Side-chain changes in a minibinder directed at TsaE

The target was the tRNA threonylcarbamoyladenosine biosynthesis protein TsaE from Ferroacidibacillus organovorans.

Target sequence: MTESITMRTEGQKERVTQRGLTLWLTGAEETMRLGRSFGNVAARGSVLLMRGGLGAGKTTFVRGFAEGLDCREDVQSPTFTYVLEYLSGRLPLYHLDLYRLADEAVGELDWLDEYLFGEGVAVVEWSEYLGGYAPEDALFIHFMASEERDRRLVTISAAGHTACEVFAAWVSEWSS

Starting minibinder sequence: SSQELLDEAEEVLEEEGDDLDDETKEEIIELLKEMIEEGRLPPDPEDMSRSQRREMIRFYIDPARIQQ

Predicted complex (target, then binder):
């Protein structure tokens, strides 16, 4: 069924499947573990689009993600440079922080293309500032604040072919 | 309950989904049904507040807008 030779029809390729999962995280260590688990399964061309307020755990997630890729660099916040590249691991990691785009006039965003559509992995903090420039094939991660026992509700969605394959691999590893 | 989550999703889509076509709204509801059936939500969805459920639902709407 899934491996059958498929005759293409023009209209059926316009909709991309979406996958989702919501979970509780307790503390920074579980946030690190979540990041690491995605880094373990990340594929070339993956894009992770993250949302959540200050202190929500986004940079902690990226530290774990870099560990999962076997990066040796210390992860830092790229708020002032928009982008930091970490090249020592299994895949190039492009760590983007778009916080400052909120304060700037809308300009050309095509400089993002080499990161969002390149051969490495892009992890984007404050991804809501991409607006309509956000890739259709991406993992979406939202760190919601929670007032219960220092727990944080995290919502994960995958849309697009590459993202859904990464999601499936991740679910398999996270559940074990 | 699972029905409460689905009812809230319909409410959010009615209130905030004017830019979405009917097919996309149906896909979001089907996604949530699949997640419930496959256990991809917290072990006890009733442990989420109404605000948390609505925020989660909104987060699934955003990717659908991009795909539309």
């Amino acid at each position: 069924m899934t491996e059958s030779i498929t005759m293409r029809t023009e209209g059926q390729k316009e909709r991309v499947t979406q996958r989702g999962l919501t979970l509780w995280l307790t503390g920074a260590e579980e946030t690190m573990r979540l990041g690491r688990s995605f880094g373990n399964v990340a594929a070339r061309g993956s894009v992770l689009l993250m949302r959540g307020g200050l202190g929500a755990g986004k940079t902690t997630f990226v530290r774990g993600f870099a560990e999962g890729l076997d990066c040796r660099e210390d992860v830092q916040s790229p708020t002032f440079t928009y982008v930091l590249e970490y090249l020592s691991g299994r895949l190039p990691l492009y760590h983007l922080d778009l916080y400052r785009l909120a304060d700037e006039a809308v300009g050309e965003l095509d400089w993002l293309d080499e990161y969002l559509f390149g051969e490495g992995v892009a992890v984007v903090e404050w991804s809501e500032y991409l607006g309509g420039y956000a890739p259709e094939d991406a993992l979406f991660i939202h760190f919601m604040a929670s007032e219960e026992r220092d727990r944080r509700l995290v919502t994960i969605s995958a849309a697009g072919h590459t993202a859904c394959e990464v999601f499936a691999a991740w679910v398999s590893e996270w559940s074990s | 309950s699972s029905q409460e989550l689905l009812d809230e999703a319909e409410e959010v889509l009615e209130e905030e989904g004017d830019d979405l076509d009917d097919e996309t709204k149906e896909e979001i509801i089907e996604l949530l049904k699949e997640m419930i059936e496959e256990g991809r939500l917290p072990p006890d969805p009733e442990d989420m507040s109404r605000s948390q459920r609505r925020e989660m639902i909104r987060f699934y709407i955003d990717p659908a807008r991009i795909q539309q």

Every structure described here was modelled, and every effect on binding comes from a computed interface score rather than an experiment.

(1) The mutant combining R40F and P63I was far superior to the starting design by the score and became the incumbent. In a binder loop, R40 had rested against target L21 and shared a backbone hydrogen bond with target T22. F40 kept both interactions and also reached F167 and V171, nonpolar helical residues of the target that suit an aromatic ring. In the binder's third helix, I63 lay against target F140, as the proline had, while binder Y60 lost its hydrogen bond to target T22. Broader nonpolar contact and removal of a proline from a helix were both plausible benefits, but neither change was tested alone.

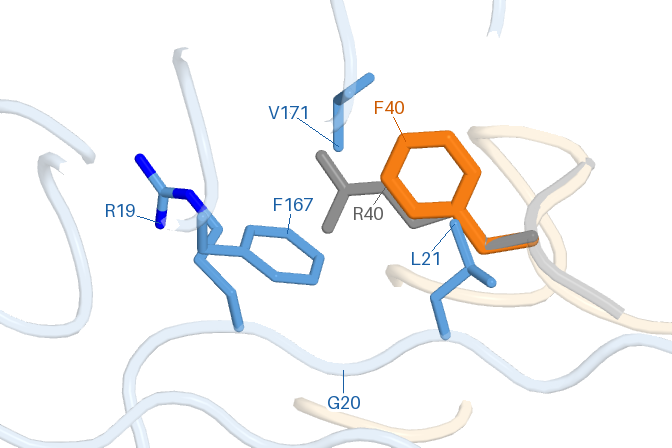
R40F beside target L21, F167 and V171, with the old side chain in gray, the new one in orange and target residues in blue. Dashes in these pictures mark polar contacts in a single prediction; a bond that most other predictions lack is treated as absent in the text.

(2) With E27K, E34Y and F59T together, predicted affinity was essentially unchanged, and the incumbent stayed. Binder F59, in the third helix, had covered target R51, F140, I141, H142, T155, I156 and S157, whereas the small, polar threonine only hydrogen-bonded to H142. In the second helix, position 27 had no stable contact in either form, while Y34 settled against target R19, replacing a glutamate that had grazed Q18. Binder S49 and Q52 also picked up target E147. Such gains may have offset the loss of the ring at 59.

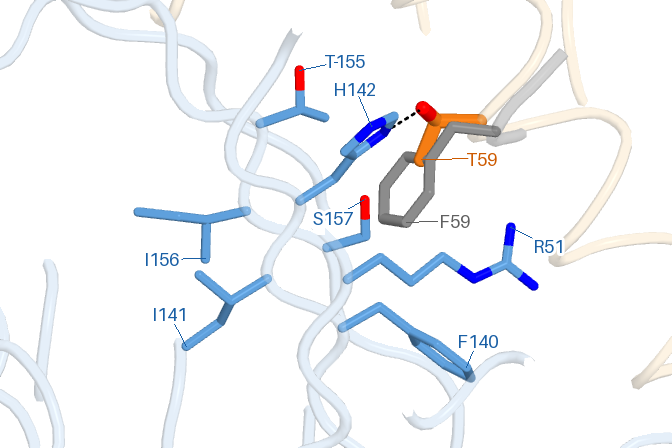
F59T among target R51, F140, I141, H142 and T155.

(3) D47I was computed to be unfavorable and was discarded. The aspartate, in a binder loop, had lain against target W24. Isoleucine might seem a natural partner for tryptophan, but it found no lasting contact, and a new salt bridge between binder E38 and target R19 did not make up the difference. One inference is that this loop position suits a polar residue better than a branched, hydrophobic one left without a partner.

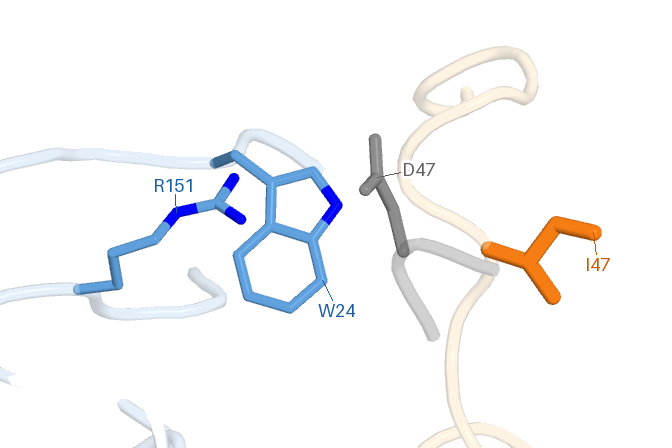
D47I with target W24 and R151.

(4) Predicted affinity rose with E16N and P45G, and this mutant became the incumbent. Neither binder position, 16 in the first helix or 45 in a loop, touched the target consistently before or after. Elsewhere, binder E23 came against target R15 and binder M56 against target M144, while binder Q52 lost a hydrogen bond to the backbone of target A145. Glycine may have let the loop relax, but the contacts offered no direct explanation and could not separate the two changes.

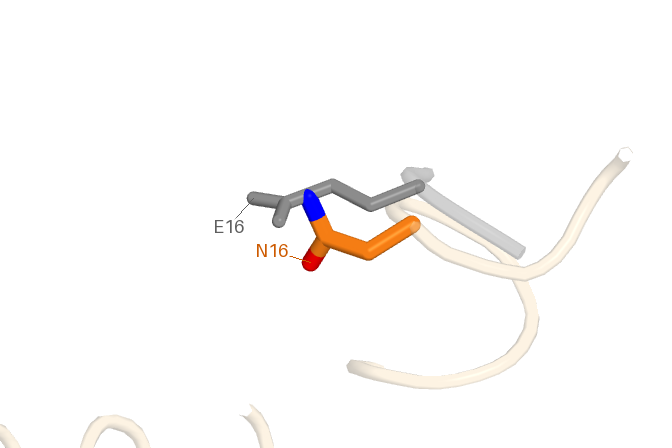
E16N, with no target residue near enough to be drawn.

(5) The single change M35F proved far inferior by the score and was dropped. From the binder's second helix, methionine had lain across G20 and L21 on a target strand. Phenylalanine retained only G20, the binder shifted on the target, and the salt bridges from binder E23 and E27 to target R15 disappeared. Because glycine has no side chain, a partner here lies close to the target's backbone. A slender, flexible methionine could probably fit that surface where a rigid ring could not.

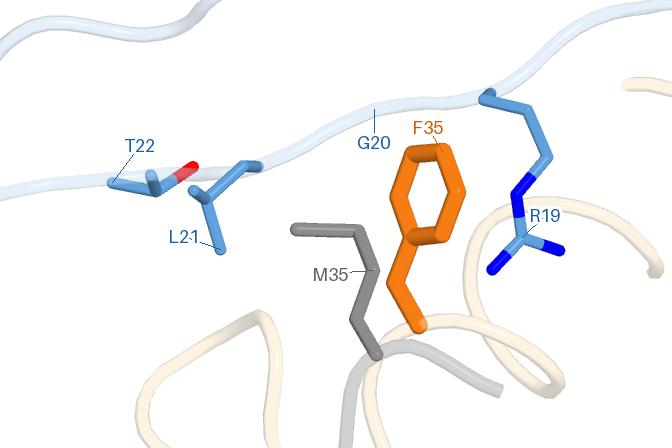
M35F beside target R19, G20, L21 and T22.

(6) E23H was computed to be favorable and was carried forward. The glutamate, in the binder's second helix, had touched target R15 and formed a salt bridge with it, whereas histidine made no persistent contact. Binder E27 also lost its salt bridge to R15, and binder Q67 left target V16. These losses did not explain the improvement, although they suggested that pairing charges with this target loop was dispensable.

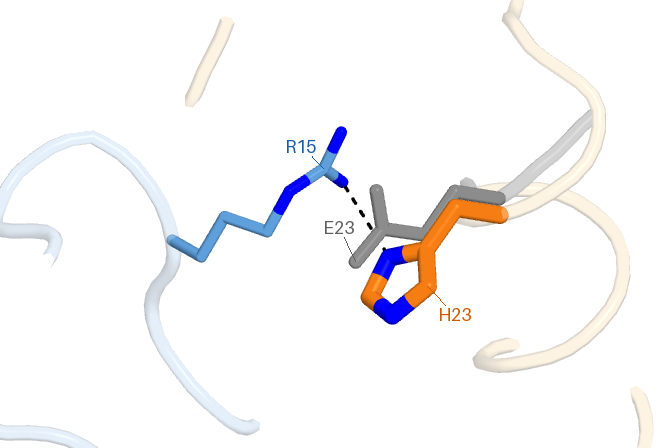
E23H near target R15.

(7) Predicted affinity fell when H23E, L41I and Q67R were combined, so the incumbent was retained. The restored glutamate at binder position 23 did not recover its salt bridge, and isoleucine at loop position 41 only brushed target T22, as leucine had. Near the binder's C-terminus, Q67 had touched target E136 and A159 and hydrogen-bonded to the E136 backbone. Arginine kept only A159, despite carrying a charge opposite to that of E136. Binder Y60 also lost a hydrogen bond to the backbone of target L21. The lost bonds and the reversal of a favorable change at 23 could each have contributed.

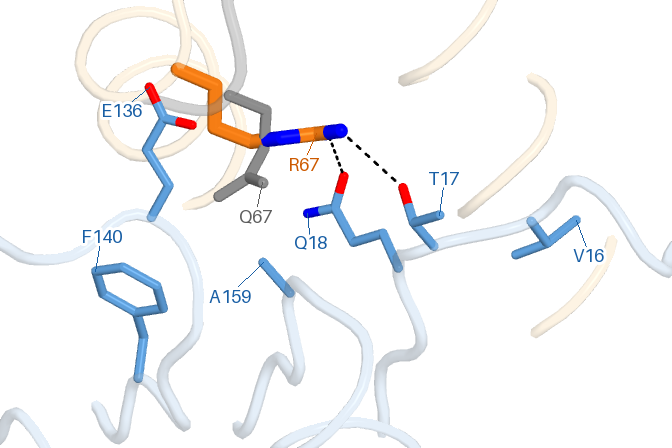
Q67R with target Q18, E136, F140 and A159.

(8) For Q52I, the computed effect was strongly unfavorable, and the change was not kept. In the binder's third helix, glutamine had spanned target W24 and L153, but the shorter isoleucine reached only L153. Farther along that helix, Y60 lost its contact with target G20 and its hydrogen bond to the L21 backbone. A side chain branched close to the backbone may have altered how the whole helix sat, so that reach and shape mattered more than added hydrophobicity.

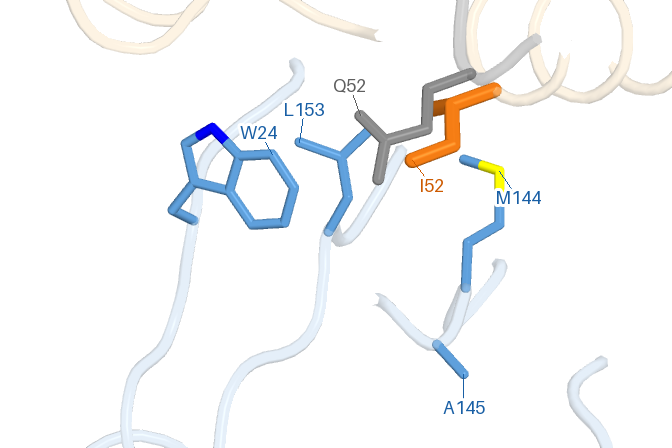
Q52I with target W24, M144, A145 and L153.

(9) The mutant carrying D47Q, S49D and Y60F was superior by the score and replaced the incumbent. In the binder's loop, Q47 gave up the aspartate's faint contact with target W24 but remained polar, and position 49 had no regular partner in either form. In the third helix, F60 preserved the tyrosine's contacts with target G20, T155 and S157 and lay against Q18, but could not hydrogen-bond to the backbones of target L21 and I156. Binder I66 gained contact with target E136. The ring therefore seemed more important than its hydroxyl, which is costly to remove from water, although the gain could not be assigned to any one change.

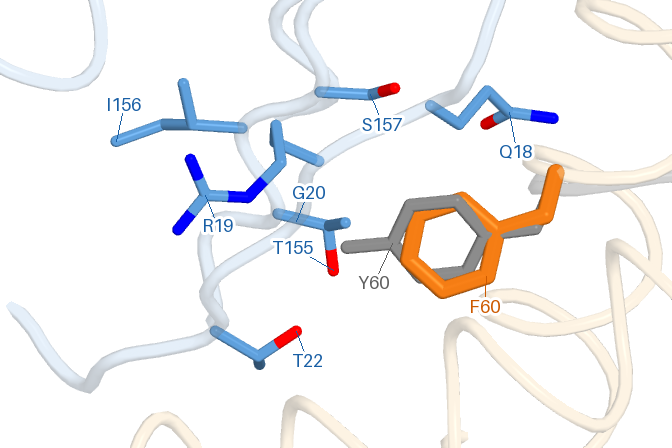
Y60F among target Q18, G20, T155 and S157.

(10) F40K left the score about level, and the incumbent kept its phenylalanine. Lysine in this binder loop lost target F167 and V171 but still lay against L21, presumably through its aliphatic stem, and preserved the backbone hydrogen bond with T22. Arginine, phenylalanine and lysine had all shared these last two interactions. The extra aromatic contacts thus appeared optional in this background, a caution against crediting R40F alone for the first mutant's gain.

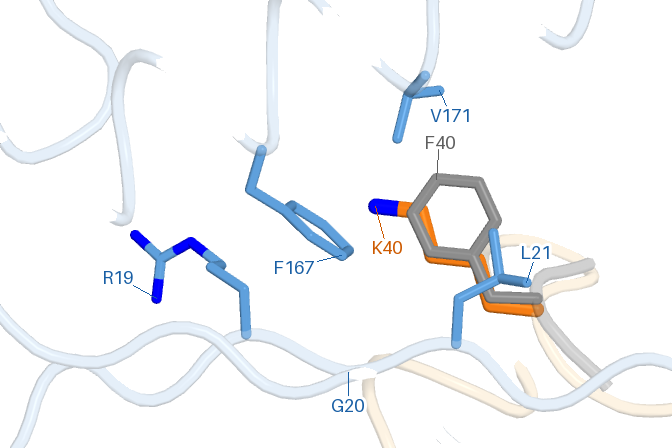
F40K beside target L21, F167 and V171.

(11) E27D was computed to be neutral and was not adopted. In the binder's second helix, glutamate had only skimmed target V16, while the shorter aspartate formed a salt bridge with target R15. As with E23H, pairing with R15 did not track the score, perhaps because an ion pair at the edge of an interface competes with water.

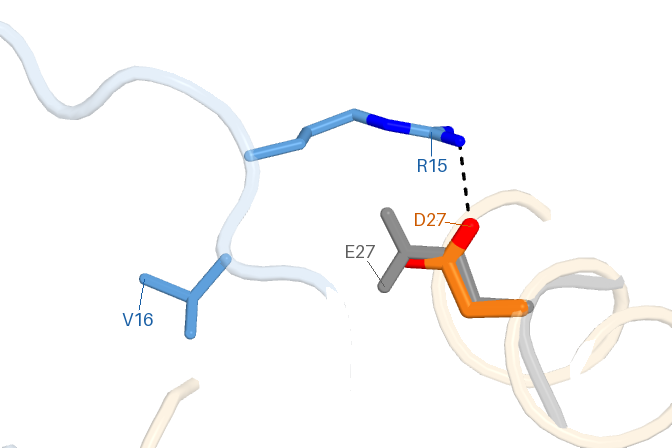
E27D near target R15 and V16.

(12) Predicted affinity fell sharply with M35Y, and methionine remained. Tyrosine made only glancing contact with target R19 and G20, in place of the methionine's fit over G20 and L21. Its binder neighbors were disturbed too: L31 left target R19, and F40 lost both target F167 and the backbone hydrogen bond with T22. New contacts from binder P43 and E46 to target W24 did not compensate. Together with M35F, this suggested that an aromatic ring was too bulky for the site.

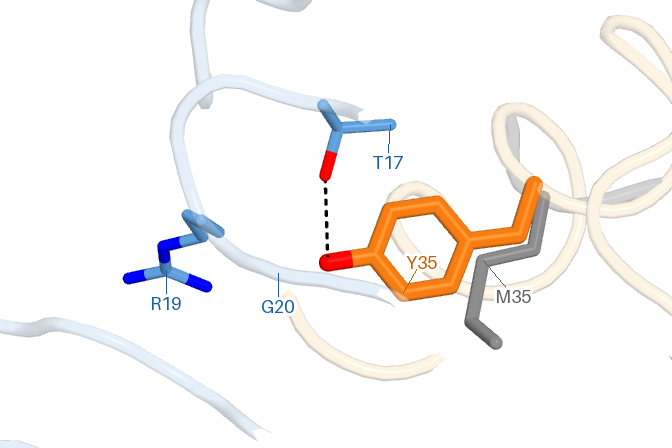
M35Y near target T17, R19 and G20, with the old binder superposed on the new pose.

(13) Pairing L41V with E55D gave a mutant inferior by the score, which was set aside. Valine at binder position 41 scarcely touched target T22, much like leucine. In the third helix, E55 had hydrogen-bonded to target H142 and lain against H142 and M144. Aspartate, one methylene shorter, kept the bond but lost the packing, suggesting that length mattered as well as the carboxylate. Valine could also have contributed, since the earlier mutant with a beta-branched residue at 41 was likewise inferior.

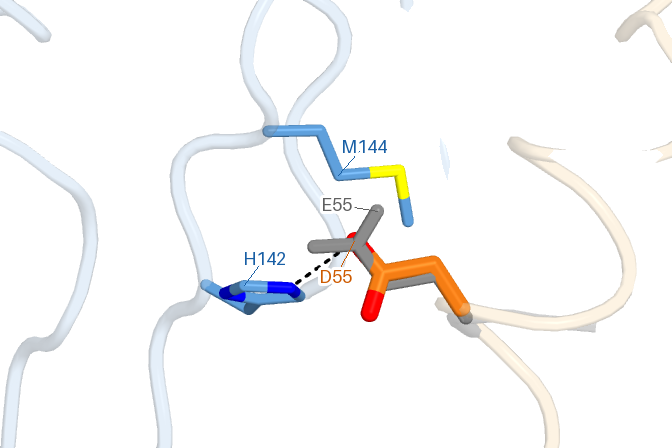
E55D with target H142 and M144.

(14) Together, F40W, E46W and F59Y were computed to be highly unfavorable, and none was retained. Binder W40 reproduced the contacts of phenylalanine. In the binder's loop, W46 kept the backbone hydrogen bond to target W24 and lay against W24 and R151, but forfeited the glutamate's salt bridge with R151. Y59 held most of the old contacts and hydrogen-bonded to the backbone of target I141, while binder M56 lost target T155. The missing salt bridge, crowding or a buried hydroxyl might have been responsible, but the largely preserved contacts did not account for so large a decline.

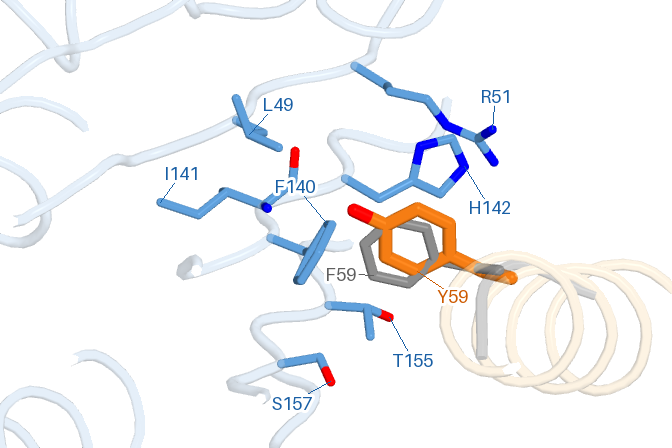
F59Y among target R51, F140, I141, H142 and T155.

(15) F40E, L41Y and I66M in combination were far inferior by the score, and the incumbent stood. Binder E40 merely grazed target R19, G20 and T22, losing L21, F167, V171 and the backbone hydrogen bond with T22. Y41 found no stable partner. In the third helix, M66 kept target F140 but not the isoleucine's contacts with A134 and E136. Unlike lysine, glutamate holds its charge on a short stem and probably suited the nonpolar surface around L21 poorly, though its effect was not isolated.

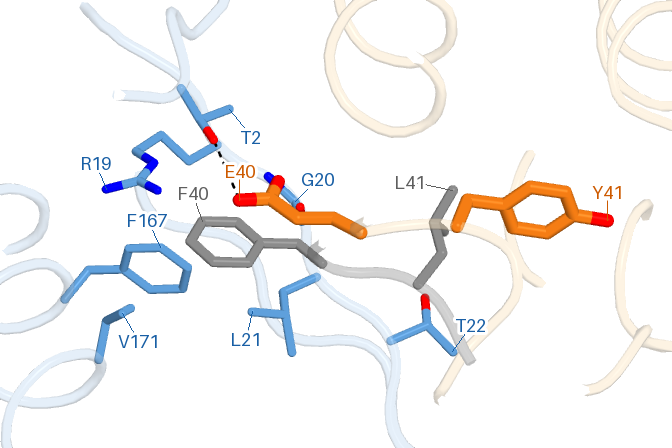
F40E and L41Y near target R19, G20, L21, T22, F167 and V171.

The best design overall was the ninth mutant, carrying E16N, E23H, R40F, P45G, D47Q, S49D, Y60F and P63I. It was far superior to the starting design by the score, and its interface was predicted with confidence.

Final sequence: SSQELLDEAEEVLEENGDDLDDHTKEEIIELLKEMIEEGFLPPDGEQMDRSQRREMIRFFIDIARIQQ

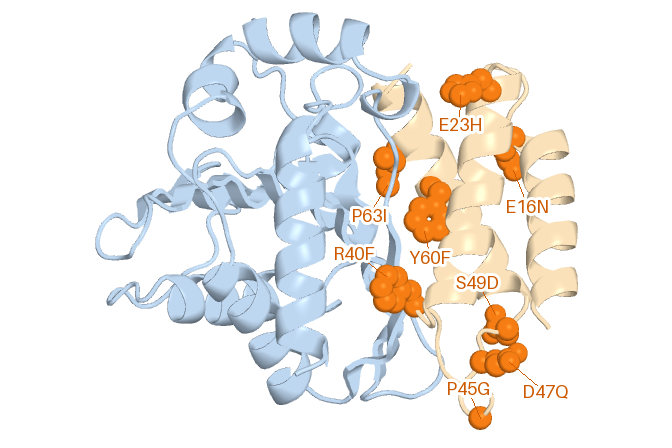
The whole final complex, with the target in pale blue, the binder in pale orange and side chains that differ from the start as orange spheres.

The predictions favored a binder that covered the target's strands with closely fitting, largely nonpolar side chains. Over target Q18 to L21, this meant binder L31 and a flexible methionine at 35. Position 40 accepted phenylalanine or lysine, each touching target L21 and keeping the backbone bond to T22. Binder P42 and a long, unbranched glutamine at 52 met target W24, with M48 and Q52 against L153. Along the third helix, M56, F59, F60, I63 and I66 covered the surface around target T22, F140, H142 and T155, although F59 was replaceable in one combination. Polar support came from binder E46 with target R151, E55 with H142, D62 with R51, and Q67 with the E136 backbone.

The predictions argued most clearly against aromatic rings at binder position 35 and isoleucine at 47 or 52, and they gave no reward for salt bridges to target R15. Less certainly, because these changes came only in groups, they disfavored replacing L41, shortening E55, putting glutamate at 40, introducing arginine at 67 or methionine at 66, and enlarging positions 40, 46 and 59 together.